Reshaping a helical minibinder against a bacterial cytidylyltransferase

A cysteine sits in a helix at the heart of this site, with leucine and valine beside it, acidic side chains around it and a histidine on a neighbouring strand. The target is 2-C-methyl-D-erythritol 4-phosphate cytidylyltransferase from Bifidobacterium bifidum, and the binder is a 68-residue minibinder. All structures and effects on binding here are computational predictions, and none has been measured.

Target sequence: MTPNPRTICIDVDNTLGDYTGALRRYVQDRWGDKYTCPDPTDYDFSWTPGWPFTGRPDRFRKVHSKAVDNGLYELELAYPHADEALRLIHDAGWRIIIATARKDDGGALPVWLADNHIPYDGIHYGDKLDVRASVLVDDRPDTIRAGVAAGLHVFKPAHEYCQWGGGIVFRDWMDVPCLLEVL

Starting binder: MSDRRREFLAHRRQVRELFAPLRRILQEARREFEADGMSDSDFHALQEALLRLLQQEFDMWHEQMERQ

The binder lays two helices across the site. The first runs past the target's Met174, Cys178 and Glu181, while the second crosses its His153, Ile168 and Leu179 to reach Arg171. Each mutant is made from the best design so far, the incumbent, and compared with it. Changes always refer to the binder.

1. With aspartate in place of Glu63, predicted binding stays about where it was. Glu63, late in the second helix, only grazes the target's Arg171, whereas the shorter aspartate forms a salt bridge with it. Such an exposed ion pair may gain little over contact with water. The starting design remains the incumbent.

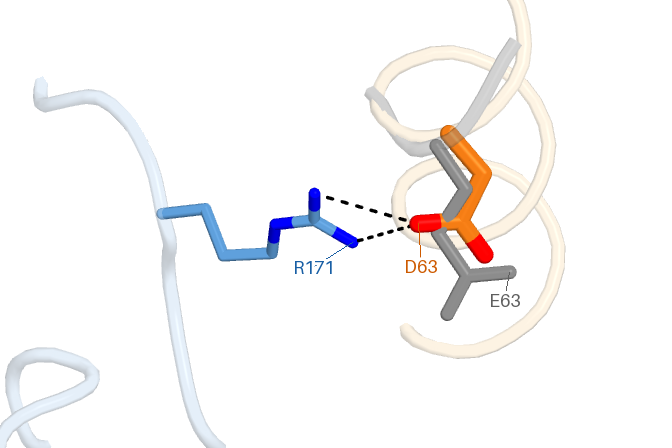
Aspartate in place of Glu63 beside the target's Arg171, with the old side chain gray, the new one orange and target residues blue. Here and below, any dashes link polar atoms that lie close in one sampled model; the description keeps to bonds found in a majority of the models.

2. According to the structural model, arginine in place of Leu51 leaves binding essentially unaffected. This second-helix leucine nestles among the target's Phe155, Ile168, Leu179 and Val182. Arginine keeps only Ile168 and hydrogen bonds to the backbone of Gly167. The pose shifts, bringing the binder's Leu50 and Leu54 against the target's Leu183 while other contacts lapse. The rearrangement may offset the lost packing, and Leu51 stays.

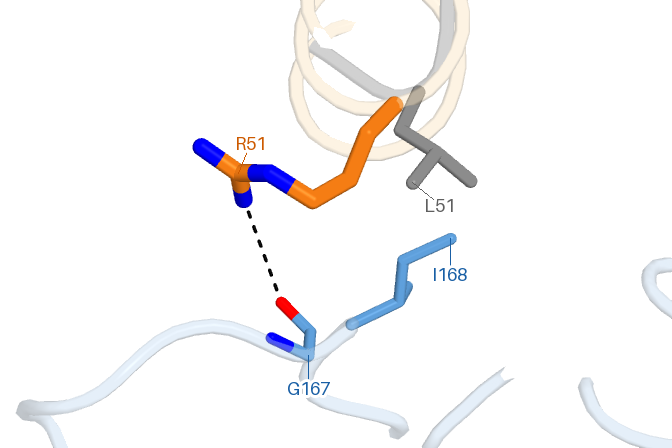
Arginine in place of Leu51 with the target's Gly167 and Ile168, the old binder laid onto the new pose.

3. With arginine in place of Phe8 and histidine in place of Phe58, the binder should hold the target about as tightly as the incumbent. In the first helix, Phe8 lies against the target's Asp172 and Met174; arginine keeps Met174 and hydrogen bonds to His81. In the second, histidine covers the target's Asp175 and Cys178 much as phenylalanine does. The changes could be individually neutral or could cancel, and neither is kept.

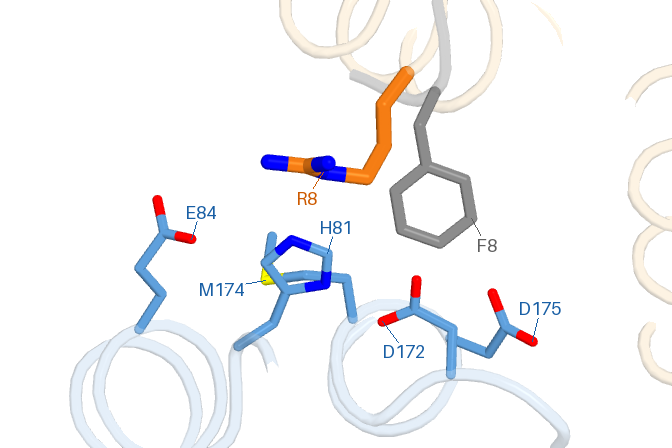
Arginine in place of Phe8, with the target's His81, Glu84, Asp172, Met174 and Asp175.

4. Given proline in place of Arg30, the complex is predicted to form about as readily. The first-helix arginine hydrogen bonds to the backbone of the target's terminal Leu183. Proline makes no lasting contact, and the binder's Leu26 also leaves the target's Val182. This edge of the interface seems to contribute little, since even a helix-disrupting residue is tolerated. The incumbent stands.

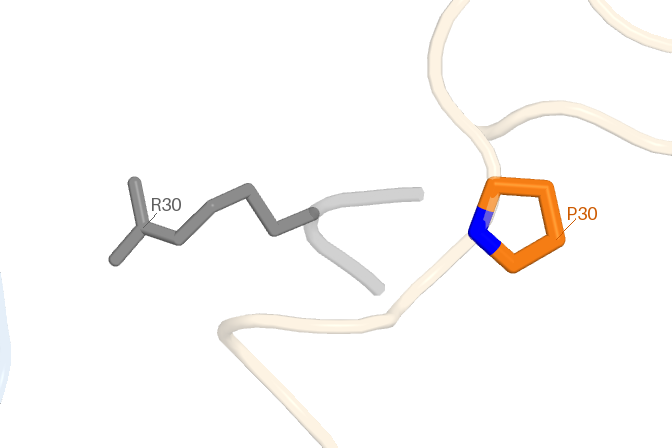
Proline in place of Arg30, the old binder laid onto the new pose, with no target residue near enough to draw.

5. The computed affinity with leucine in place of Phe58 exceeds the incumbent's. Both side chains touch the target's Asp175, but leucine trades Cys178 for Leu179. A branched aliphatic group probably fits this stretch of helix better than a flat ring. Farther off, the binder's Arg4 gains a salt bridge to the target's Asp83 and Phe8 meets Glu84, although Arg5 approaches the like-charged Arg87. This mutant becomes the incumbent.

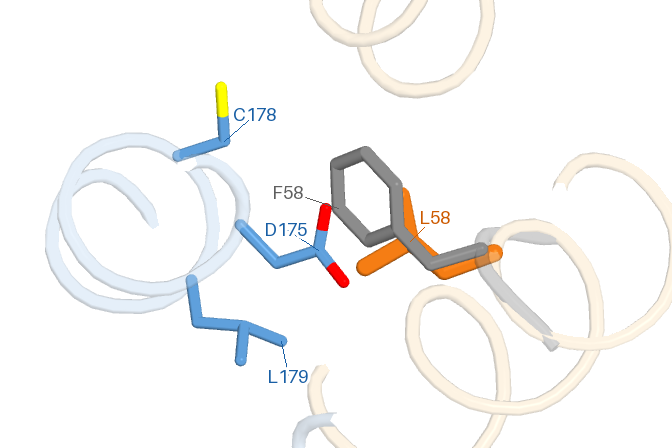
Leucine in place of Phe58, against the target's Asp175, Cys178 and Leu179.

6. Put isoleucine in place of His44 and valine in place of Gln47, and the model gives a far weaker binder. Both original residues, early in the second helix, hydrogen bond to the target's His153. Isoleucine loses steady contact altogether, while valine merely rests on His153 and gives up Leu183. The binder's Glu48 also stops packing against that histidine. Stripping its partners is the likely cost, though the two changes cannot be separated. Both are dropped.

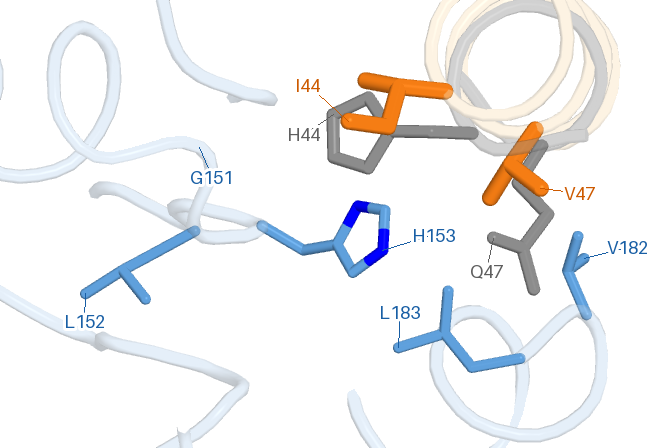
Isoleucine in place of His44 and valine in place of Gln47, near the target's Gly151, Leu152, His153, Val182 and Leu183.

7. With methionine in place of Arg30 and phenylalanine in place of Leu51, predicted binding falls steeply. Methionine loses the hydrogen bonds to the backbone of the target's Val182 and Leu183. Phenylalanine keeps leucine's partners and adds His153 and Leu183, but the binder's His44 loses its bond to the target's His153, and Gln55 comes away from Val169. Since proline is tolerated at position 30, I suspect the rigid ring crowds the interface, though it is not tested alone. Neither change survives.

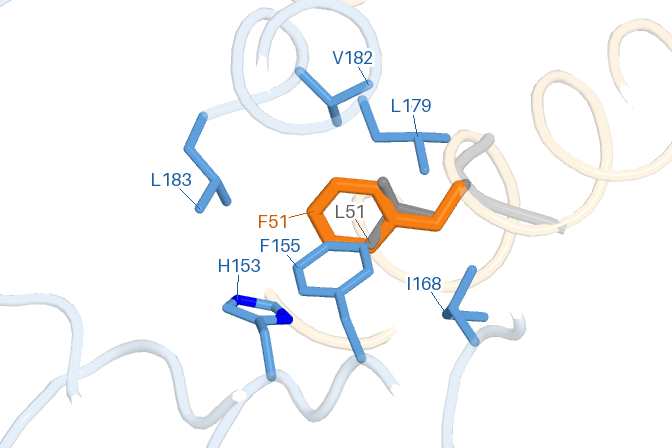
Phenylalanine in place of Leu51, among the target's His153, Phe155, Ile168, Leu179, Val182 and Leu183.

8. The model has asparagine in place of His11, together with arginine in place of Glu63, reducing binding. In the incumbent, His11 of the first helix touches the target's Met174, and Glu63 now pairs with Arg171. Neither replacement holds a contact. Asparagine may be too short, and arginine brings positive charge toward another arginine, so either could be responsible. The incumbent is unchanged.

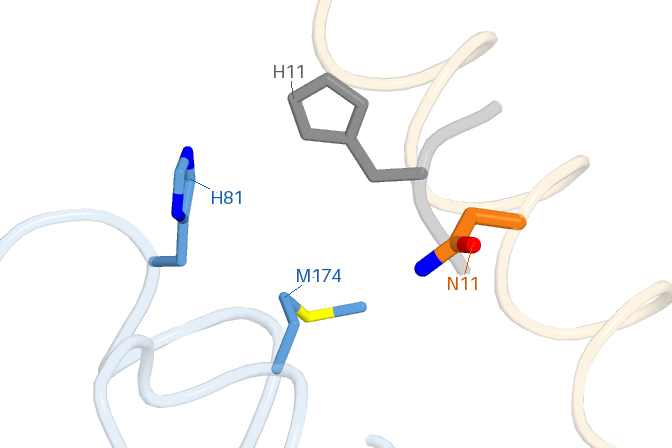
Asparagine in place of His11, near the target's His81 and Met174.

9. With asparagine in place of Leu58, the binder is expected to hold on less tightly. Asparagine still touches the target's Asp175 but loses Leu179, and the first-helix contacts that arrived with leucine give way to others. The two side chains have similar shapes, which suggests that leucine's nonpolar character matters. Leu58 stays.

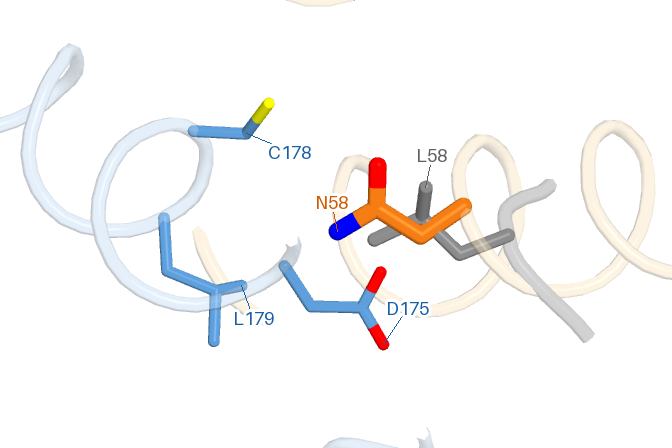
Asparagine in place of Leu58, with the target's Asp175, Cys178 and Leu179.

10. Given asparagine in place of His44 and histidine in place of Leu58, the modelled complex forms less readily. Asparagine only brushes the target's Gly151 and His153, losing the hydrogen bond. Histidine keeps both Asp175 and Leu179, so touching Leu179 does not by itself secure the advantage. A polar ring may suit that surface poorly, but the loss at position 44 could matter as much. Both are discarded.

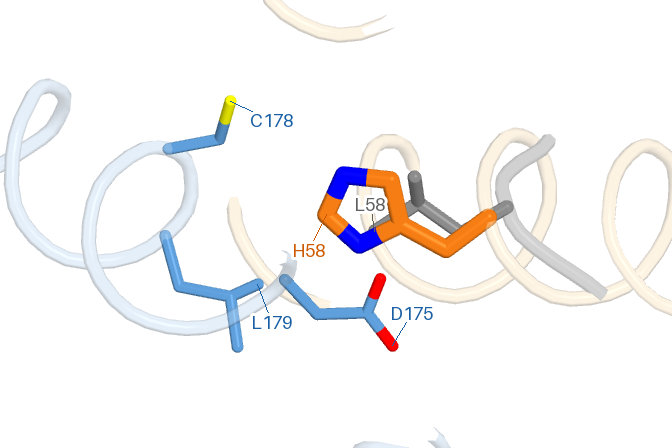
Histidine in place of Leu58, with the target's Asp175, Cys178 and Leu179.

11. The predicted affinity with arginine in place of Ala20 roughly equals the incumbent's. Neither residue at this first-helix position makes a steady contact with the target, so the added charge apparently finds no partner. Alanine stays.

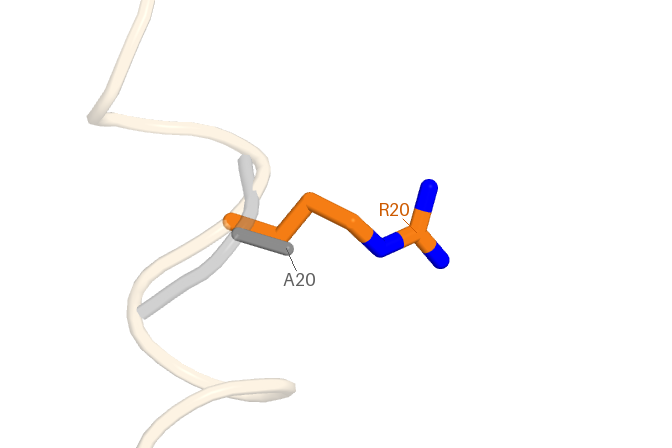
Arginine in place of Ala20, with no target residue near enough to draw.

12. Put histidine in place of Arg12, and the result is a stronger binder in the model. In the incumbent, this first-helix arginine lies against the target's Leu88; histidine keeps that contact and adds Cys178. The binder's Arg5 and Arg16 also settle against the target's Glu84 and Glu181, respectively. A compact, largely neutral ring plausibly suits this nonpolar spot better than a long charged chain. This is the new incumbent.

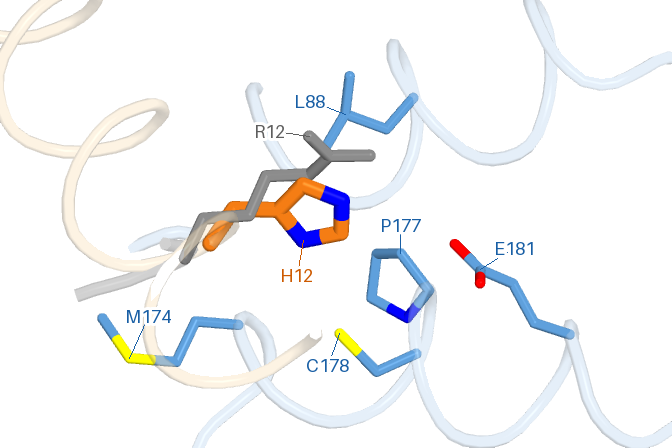
Histidine in place of Arg12, with the target's Leu88, Met174, Pro177, Cys178 and Glu181.

13. With isoleucine in place of Val15, computed binding goes down. Both touch the target's Cys178, so the local contacts do not explain the result. The extra carbon may nudge the first helix, since the binder's Arg4 loses its salt bridges to the target's Asp83 and Glu84 while nearby residues find new partners. Valine is retained.

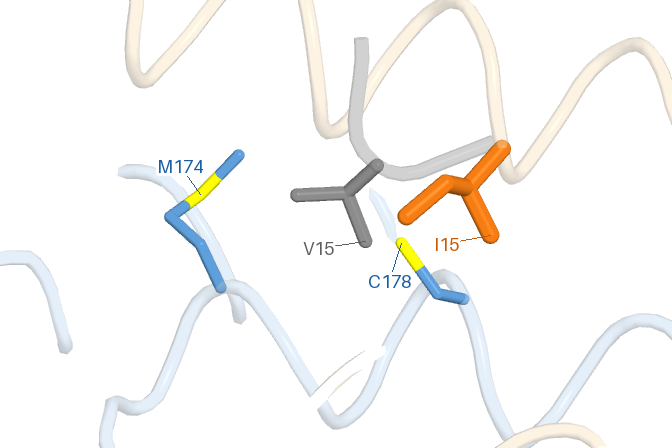
Isoleucine in place of Val15, beside the target's Met174 and Cys178.

14. In the structural model, phenylalanine in place of His44 makes little difference to binding. It gives up the hydrogen bond to the target's His153 but lies across Gly151, Leu152 and His153. That bond therefore looks replaceable by broader packing from a ring, contact that isoleucine and asparagine fail to supply in their double mutants. His44 stays.

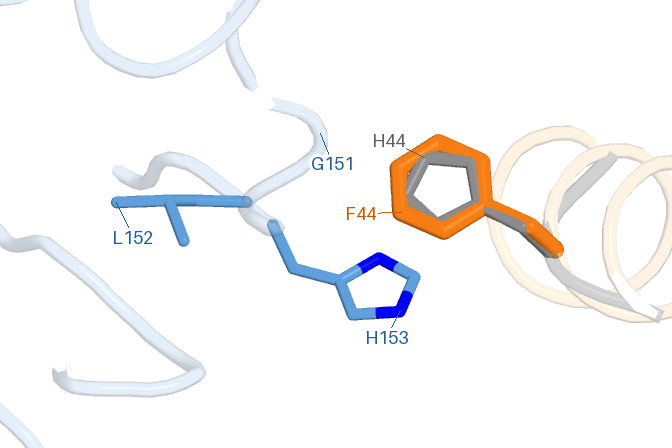
Phenylalanine in place of His44, against the target's Gly151, Leu152 and His153.

15. With isoleucine in place of Phe8 and methionine in place of Leu54, the binder is predicted to grip more tightly. Phe8 by now touches the target's His81, Glu84, Ala85, Leu88 and Met174, whereas isoleucine touches only Asp172. Methionine, in the second helix, extends leucine's contact with the target's Leu179 to Cys178 and Val182. The binder's Leu9 and His12 reach the target's Met174, while Arg4 loses its salt bridges and Arg5 leaves the like-charged Arg87. Fuller central packing and a reseated first helix are both plausible causes, and neither change can claim the gain alone. Both are kept.

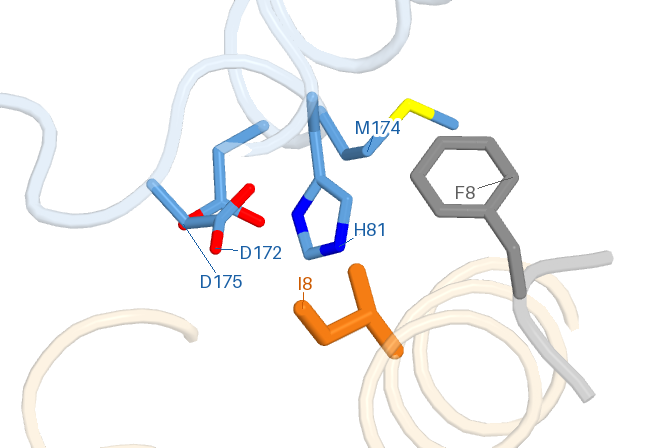
Isoleucine in place of Phe8, with the target's His81, Asp172, Met174 and Asp175, the old binder laid onto the new pose.

The best design overall carries Ile8, His12, Met54 and Leu58. Its predicted binding is far better than that of the start, and its interface is modelled with confidence.

Final binder: MSDRRREILAHHRQVRELFAPLRRILQEARREFEADGMSDSDFHALQEALLRLMQQELDMWHEQMERQ

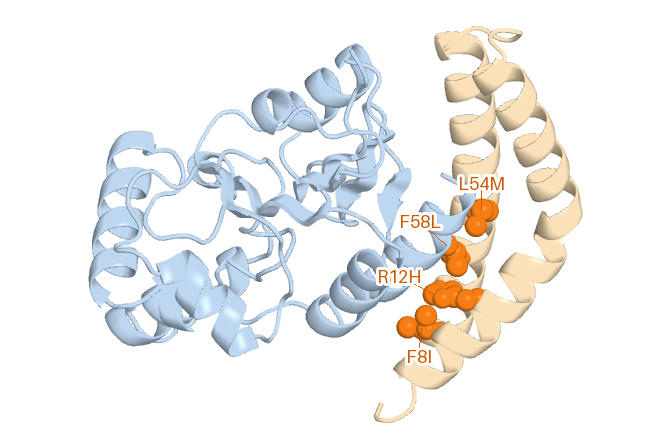
The final complex, with the target pale blue, the binder pale orange and side chains that differ from the start as orange spheres.

The predictions favor aliphatic side chains over the target's Cys178, Leu179 and Val182: leucine at binder position 58, leucine at 51, and methionine at 54, the last supported only alongside Ile8. On the first helix they favor histidine at 12 and valine at 15, both near the target's Cys178. Around the target's His153, they favor a ring at 44, with Gln47 and Glu48 retained as hydrogen-bonding partners.

At the rim, the favored design pairs Arg5 with the target's Glu84, Arg16 and Arg23 with Glu181, and Glu63 and Glu66 with Arg171, although most of these pairs are untested. Positions 20 and 30 appear to offer little. The predictions argue against asparagine at 58 and isoleucine at 15 and, less certainly because these come from double mutants, against phenylalanine at 51, positive charge at 63, and removing polar partners of the target's His153 without supplying packing in their place.